Researcher: The target is an FCD domain-containing protein from Streptomyces: MAAADAVRRVRRLAEVDPDAHQERLARALAHSAKISLDAGHDLRTALSAVAEAEELYLILAEESRSNIAAYAPYFQTALDLHADILEPLGRTTEAGALRRLRRTGDPTEVRRMILRGR

The starting design is a 91-residue minibinder: EEEEEEEEDLELEKEIIEEYKKNPSFEVFFAFLLVRRRRRRRYRRLGRKGKTNDNYEDLLALIIEKFEEEGLTIEEILEELIEEVEEEEEQ

Here is the predicted structure of the unmutated complex.
């Protein structure tokens, strides 16, 4: 309830002044989704919230190429949360797809194993 | 003018895919999503139909579907998304 109220307030602020509040809205949405996941309640609402946070990070990144590097990690974290929410909803193959997507361009796992197992 | 912007974005998507092939990274994939979002907004303004005219949630669902049903790599999915738009443009 408190997290949902915070999201509603920040959303109204972002509608009036996006430059000042859109990042705050994205973080509030992700936080609200994480709380719902941890409580095991309102998982479909949590799913919508994390998807909206993902899109807001895309919007925030549109301003410049330097914003791509700034917001890509937040988008990746949101994808992890998205997958975590899908699991208790029974959508495990979709969760796996998101985790595969989130890991794109991460070749270090194989390198780490090779280096460690010398 | 809108046609010029679309051609520029299509070429940019192709360049991003080529960069991904050389240096795979999430940031390069993320850049593709940004260009695709710009194209989708343009399609929406123009009232055009097609798979590329929807919001972020529909794009994400399509990507998930291609992972699940077709077993495609990110590179293959990106190339398919471009091909779908090119087929629509040929009309």
């Amino acid at each position: 309830m408190a997290a949902a109220d915070a999201v509603r307030r920040v959303r109204r602020l972002a509608e009036v002044d996006p430059d000042a509040h859109q990042e705050r809205l994205a973080r509030a949405l992700a936080h609200s989704a994480k709380i719902s996941l941890d409580a095991g309640h309102d998982l479909r609402t949590a799913l919508s919230a994390v998807a909206e946070a993902e899109e807001l990070y895309l919007i925030l990144a549109e301003e410049s190429r330097s914003n791509i590097a700034a917001y890509a990690p937040y988008f990746q974290t949101a994808l992890d949360l998205h997958a975590d929410i899908l699991e208790p909803l029974g959508r495990t193959t979709e969760a796996g797809a998101l985790r595969r997507l989130r890991r794109t361009g991460d070749p270090t796992e194989v390198r780490r194993m090779i280096l460690r197992g010398r | 003018e809108e046609e010029e912007e679309e051609e520029e974005d299509l070429e940019l998507e192709k360049e991003i895919i080529e960069e991904y092939k050389k240096n795979p990274s999430f940031e390069v994939f993320f850049a593709f999503l940004l260009v695709r979002r710009r194209r989708r907004r343009r399609y929406r303004r123009l009232g055009r139909k097609g798979k590329t005219n929807d919001n972020y949630e529909d794009l994400l669902a399509l990507i998930i579907e291609k992972f699940e049903e077709e077993g495609l790599t990110i590179e293959e999915i990106l190339e398919e998304l471009i091909e779908e738009v090119e087929e629509e443009e040929e009309q």

Where do they meet?

Modeller: Mainly binder helices 2 and 3 lie against a largely helical target surface. Target Leu58, Ile68, Phe75, Leu98 and Leu101 offer nonpolar patches, with acidic Glu54, Glu55 and Glu62 to one side and the loop residue Thr104 to another. All structures and binding outcomes here are model predictions, not experimental findings.

Researcher: The opening round is p.Ile63Thr, in helix 3, where the isoleucine just grazes target Leu101. What happens?

Modeller: Predicted affinity decreases. Thr63 makes no steady contact and the binder shifts, gaining a salt bridge to target Arg100 but losing packing on Ala97. A smaller, polar residue probably supports this nonpolar edge less well.

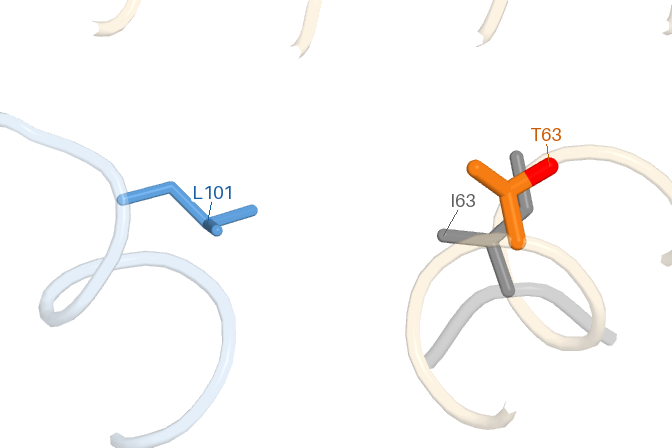
The p.Ile63Thr mutation beside target Leu101, with the old side chain gray, the new one orange and target residues blue. In every panel, a dashed line is a polar contact in that particular model; the text follows the consensus of the predictions, so the two can differ.

Researcher: What about p.Ile74Asn? This helix 4 residue only brushes target Leu101 and Thr104.

Modeller: The variant is far less likely to bind, by the model, and has no reliable placement. Ile74 may help hold the binder's helices together, a job that suits a polar amide poorly.

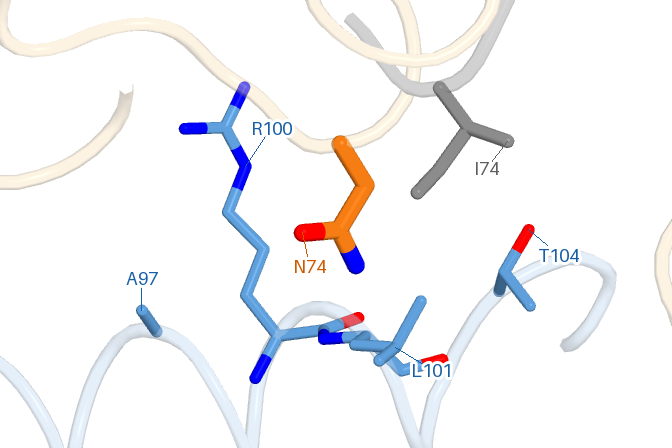
The p.Ile74Asn variant laid onto the earlier pose, near target Leu101 and Thr104.

Researcher: Next is p.Glu68Pro. The glutamate, in helix 3, touches target Thr93 and hydrogen-bonds to the backbone of Glu94.

Modeller: Predicted affinity decreases sharply, and no dependable pose emerges. Proline cannot make that bond and lacks the backbone NH a helix uses, so it may distort helix 3.

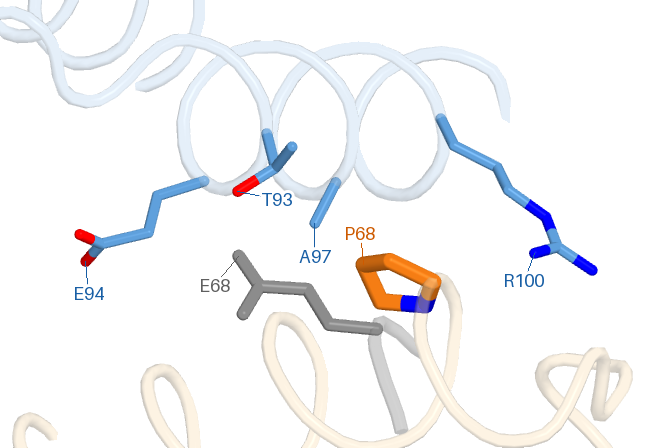
The p.Glu68Pro variant overlaid on the earlier pose, by target Thr93 and Glu94.

Researcher: In helix 2, Leu34 rests against target Leu58, Ala61, Glu62 and Ile68. How does p.Leu34Lys fare?

Modeller: It is much less likely to bind, by the model, and its position is uncertain. Despite the nearby Glu62, the patch is mostly nonpolar, and burying a charge there is probably costly.

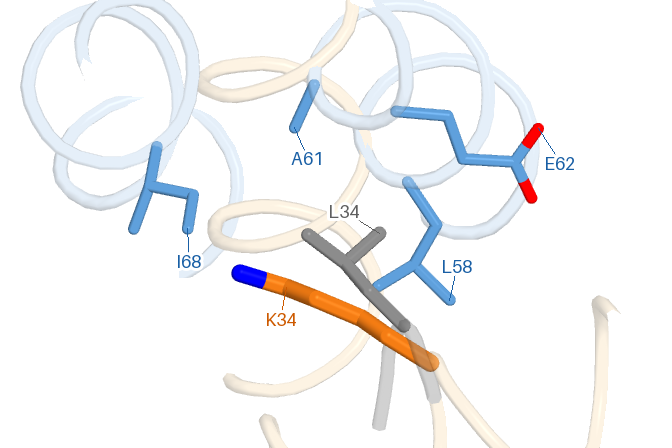
The p.Leu34Lys variant laid onto the earlier pose, among target Leu58, Ala61, Glu62 and Ile68.

Researcher: And p.Leu60Phe, where the helix 3 leucine meets target Leu98?

Modeller: Predicted affinity decreases, and the model settles on no clear arrangement. The ring is still hydrophobic, but may be too bulky or rigid for this space.

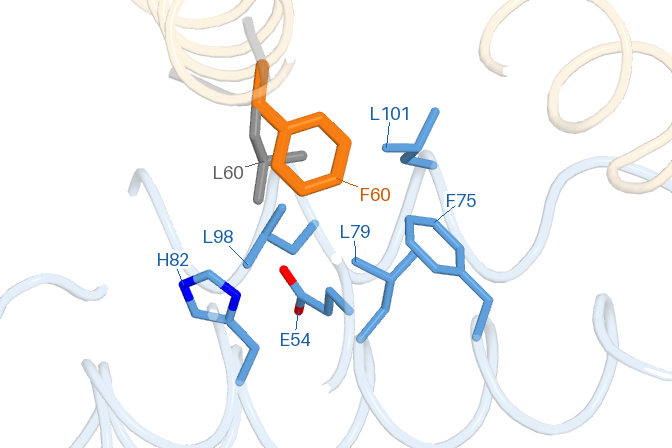
The p.Leu60Phe mutation, with target Phe75, Leu79, Leu98 and Leu101.

Researcher: Phe30, in helix 2, contacts target Leu58, Ala61, Ile68, Tyr71, Ala72 and Phe75. What does p.Phe30Arg do?

Modeller: By the model, binding becomes far less likely, with no trustworthy pose. That aliphatic and aromatic pocket presumably suits a phenyl ring and offers little to offset arginine's charge.

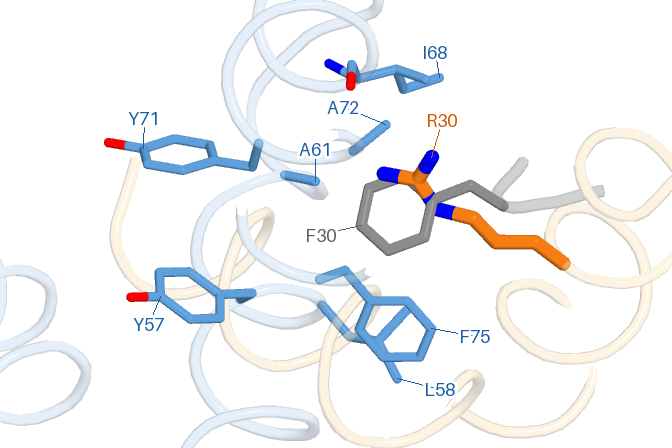
The p.Phe30Arg variant overlaid on the earlier pose, by target Leu58, Ile68, Tyr71 and Phe75.

Researcher: This round pairs p.Phe26Leu with p.Glu68Lys. Phe26, in helix 2, lies against target Ala72, Phe75, Gln76, Leu79, Arg102 and Thr104, while Glu68 meets Thr93 and Glu94.

Modeller: There is a large decrease in predicted affinity, and the binder cannot be placed with confidence. Leucine may underfill the pocket, and lysine may be repelled by target Arg100, but their effects cannot be separated.

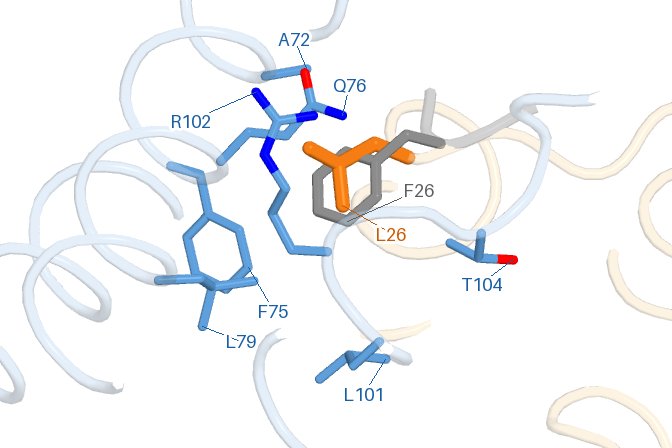
The p.Phe26Leu mutation laid onto the earlier pose, near target Phe75, Leu79, Arg102 and Thr104.

Researcher: What comes of p.Ile17Ala? This helix 1 residue has no steady contact with the target.

Modeller: Predicted affinity increases, and this becomes the running best. Ala17 makes no contact either. Binder Arg37 and Arg38 gain packing on target Glu55 and Glu62 respectively, while Leu34 and Phe67 lose some. The contacts do not explain the gain, though the binder's helices may settle differently.

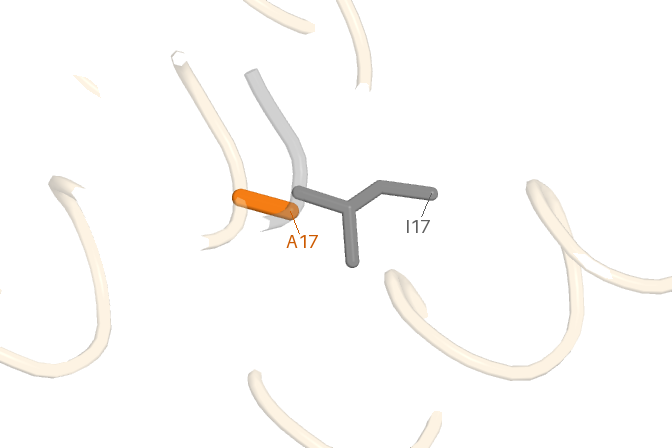
The p.Ile17Ala mutation, with no target residue close enough to draw.

Researcher: On that design, take p.Phe26Asn with p.Ile63Leu. Phe26 fills its pocket by target Phe75 and Leu79, and Ile63 now rests on Leu101.

Modeller: The pair is far less likely to bind, by the model, and yields no convincing pose. Losing the ring is a plausible cause, since both variants lacking it fare badly, but each carries a second mutation.

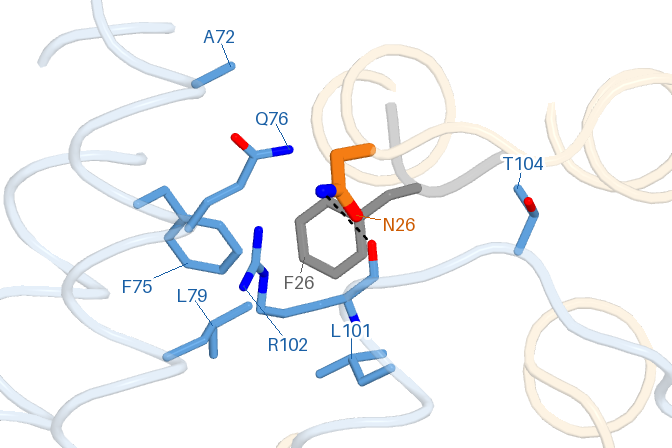
The p.Phe26Asn mutation, with target Phe75, Gln76, Leu79 and Thr104.

Researcher: How about p.Leu34Trp with p.Ile63Phe? Here Leu34 touches target Ala61 and Glu62, and Ile63 touches Leu101.

Modeller: Predicted affinity decreases greatly. Trp34 keeps only Glu62, and Phe63 has no lasting contact. Either ring, or both, may be too large to sit where the aliphatic residue does.

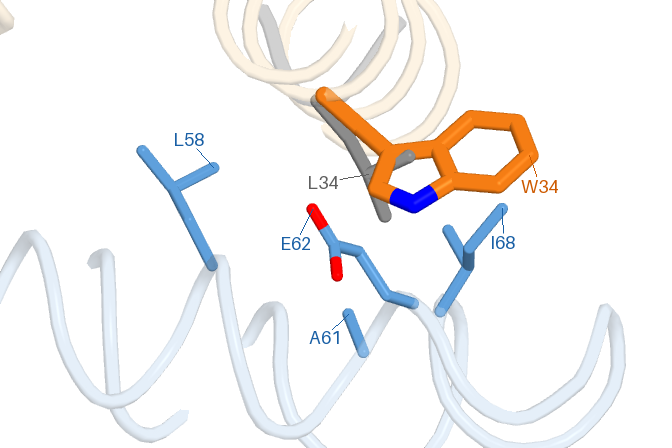
The p.Leu34Trp mutation beside target Leu58, Ala61, Glu62 and Ile68.

Researcher: Ile74 still sits at the fringe of target Leu101 and Thr104. What does p.Ile74Leu change?

Modeller: Predicted affinity is about the same, so the running best stands. Leu74 packs against both residues, while binder Phe26 loses target Ala72. Together with the asparagine result, this suggests that hydrophobicity matters more here than exact shape.

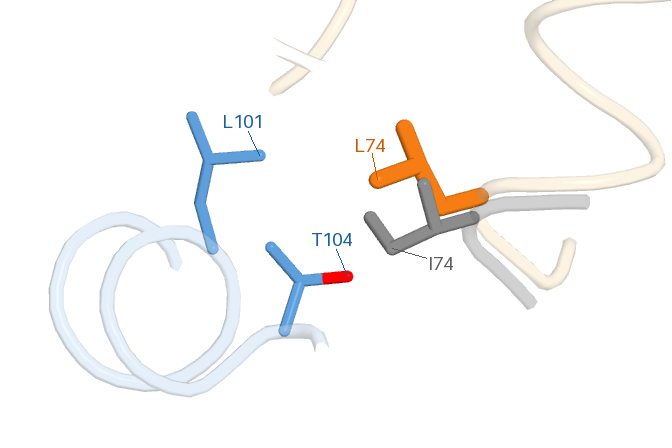
The p.Ile74Leu mutation next to target Leu101 and Thr104.

Researcher: Now p.Arg37His, in helix 2. The arginine forms a salt bridge with target Glu55 and lies along Ile59.

Modeller: This design is more likely to bind, by the model, and takes over as the running best. His37 hydrogen-bonds to Glu55, keeps Ile59 and adds Leu58. A compact polar ring seems to suit this border between acidic and nonpolar surface.

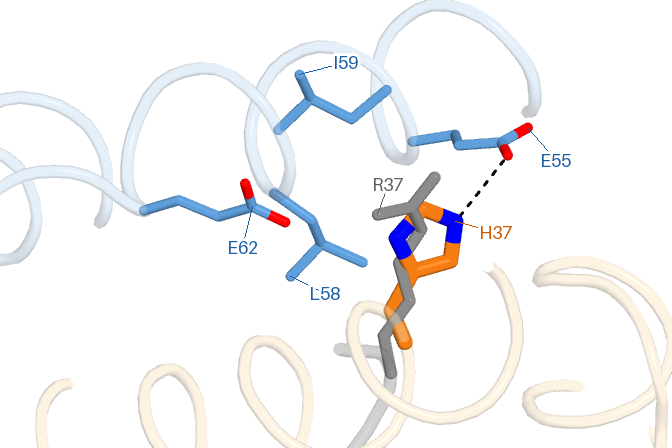
The p.Arg37His mutation, with target Glu55, Leu58, Ile59 and Glu62.

Researcher: A turn further along, Arg41 forms a salt bridge with target Glu62. What about p.Arg41Lys?

Modeller: Predicted affinity decreases. Lys41 keeps the bridge, so the contacts offer no clear explanation. Arginine's broader charged group may engage the carboxylate better.

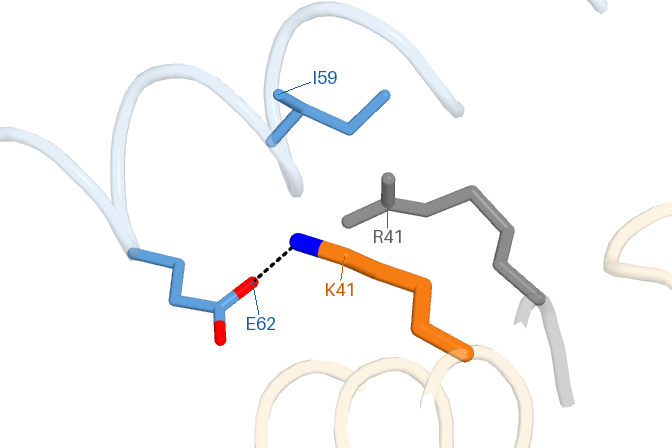
The p.Arg41Lys mutation near target Ile59 and Glu62.

Researcher: Then comes p.Leu34Val with p.Glu89Leu. Leu34 currently meets target Ala61, Glu62 and Ile68, and Glu89, in helix 4, has no steady partner on the target.

Modeller: Predicted affinity increases, and both mutations enter the running best. Val34 touches Leu58, Ala61 and Glu62, while Leu89 stays off the interface. Binder Ala31 reaches target Ile68 and Arg41 reaches Ile59, though helix 3 loses some packing. The smaller valine may let helix 2 sit closer, but neither mutation can be credited alone.

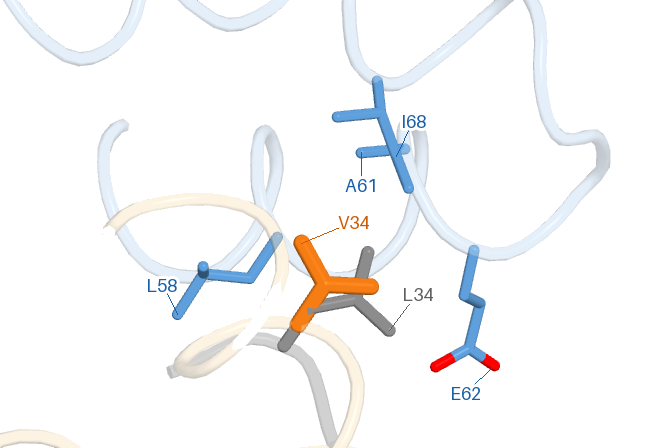
The p.Leu34Val mutation among target Leu58, Ala61, Glu62 and Ile68.

Researcher: What of p.Ile16Leu with p.Phe67Met? Ile16, in helix 1, makes no steady target contact, and Phe67, in helix 3, lies on target Arg100 and Leu101.

Modeller: Predicted affinity is essentially unchanged, and neither is kept. Leu16 remains off the interface, while Met67 holds both contacts and adds Ala97. A flexible nonpolar chain appears able to replace this ring, at least in this pairing.

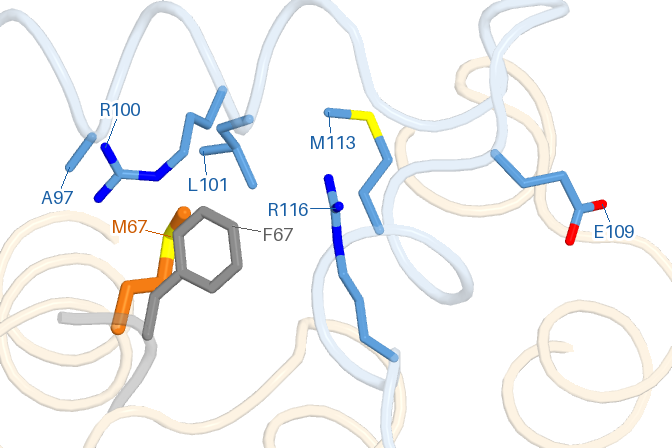
The p.Phe67Met mutation by target Ala97, Arg100 and Leu101.

Researcher: And p.Leu72Met, at a binder loop position without steady target contacts?

Modeller: The variant is about as likely to bind, by the model, and is not carried forward. Met72 gains no target partner, and a few contacts shuffle elsewhere. The swap is probably too conservative to matter.

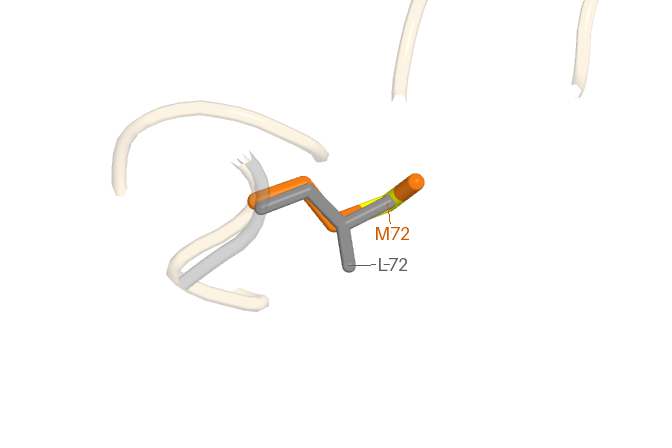
The p.Leu72Met mutation, with no target residue near enough to show.

Researcher: Consider p.Tyr56Met with p.Glu68Phe, both in helix 3. Tyr56 hydrogen-bonds to target Glu54 and packs against it, Glu55, Leu58 and Phe75. Glu68 now touches Ala97 and forms a salt bridge with Arg100.

Modeller: Predicted affinity decreases steeply. Met56 retains only Leu58 and Phe75, Phe68 only Ala97, and binder Leu60 loses target Leu98. Removing two polar links probably hurts, though the share of each is unknown.

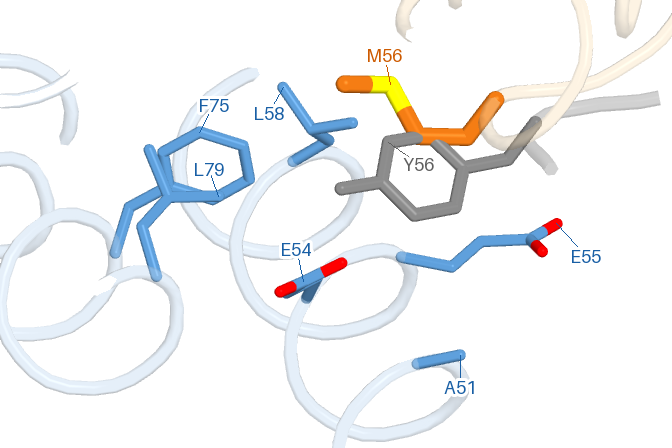
The p.Tyr56Met mutation, with target Glu54, Glu55, Leu58 and Phe75.

Researcher: How does p.Pro24Lys with p.Ile63Ser fare? Pro24, in a loop, skims target Gly105, and Ile63 rests on Leu101.

Modeller: By the model, it is much less likely to bind. Lys24 only grazes Thr104 and Gly105, and Ser63 hardly reaches Leu101. Binder Phe26 loses a backbone hydrogen bond to Thr104, and Glu68 its bridge to Arg100. The loop may loosen without proline, and serine may share threonine's drawback, but this round cannot distinguish them.

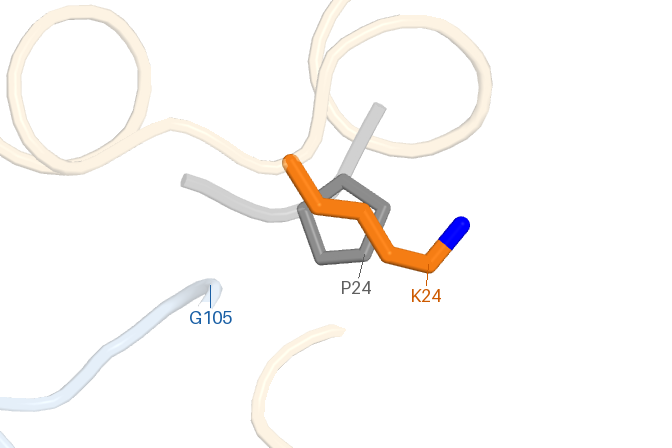
The p.Pro24Lys mutation beside target Gly105.

Researcher: Which design is best overall?

Modeller: The one carrying p.Ile17Ala, p.Leu34Val, p.Arg37His and p.Glu89Leu. Its predicted affinity is far above that of the starting design, and its interface is modelled with confidence.

Its sequence is: EEEEEEEEDLELEKEIAEEYKKNPSFEVFFAFLVVRHRRRRRYRRLGRKGKTNDNYEDLLALIIEKFEEEGLTIEEILEELIEEVEEELEQ

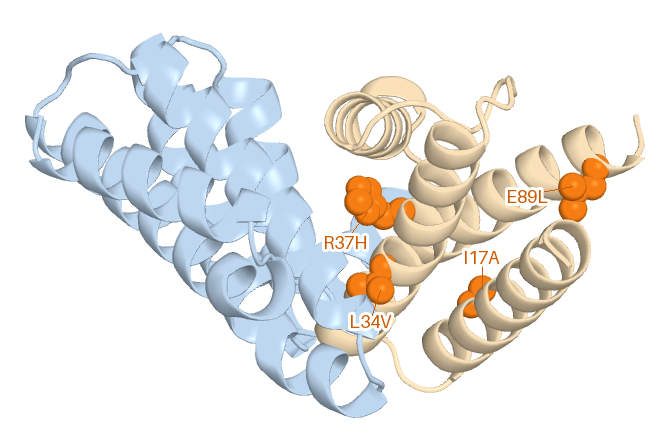
The final complex, with the target pale blue, the binder pale orange and the mutated side chains as orange spheres.

Researcher: So what does this target want from a binder?

Modeller: The predictions favor a hydrophobic center, with binder Phe26 and Phe30 in the pockets around target Phe75, a modest aliphatic residue at 34, and Leu60 and Ile63 against target Leu98 and Leu101. Binder position 74 accepts isoleucine or leucine, and 67 seems to accept phenylalanine or methionine.

Around that center, they favor matched polar partners: binder His37 with target Glu55, Arg41 with Glu62, Tyr56 with Glu54, and Glu68 with Arg100. The evidence for Phe26, Tyr56 and the Glu68 salt bridge comes only from paired mutations.

They disfavor charges at binder positions 30 and 34, small polar residues at 63 and 74, proline at 68, a ring at 60, and possibly rings at 34 and 63.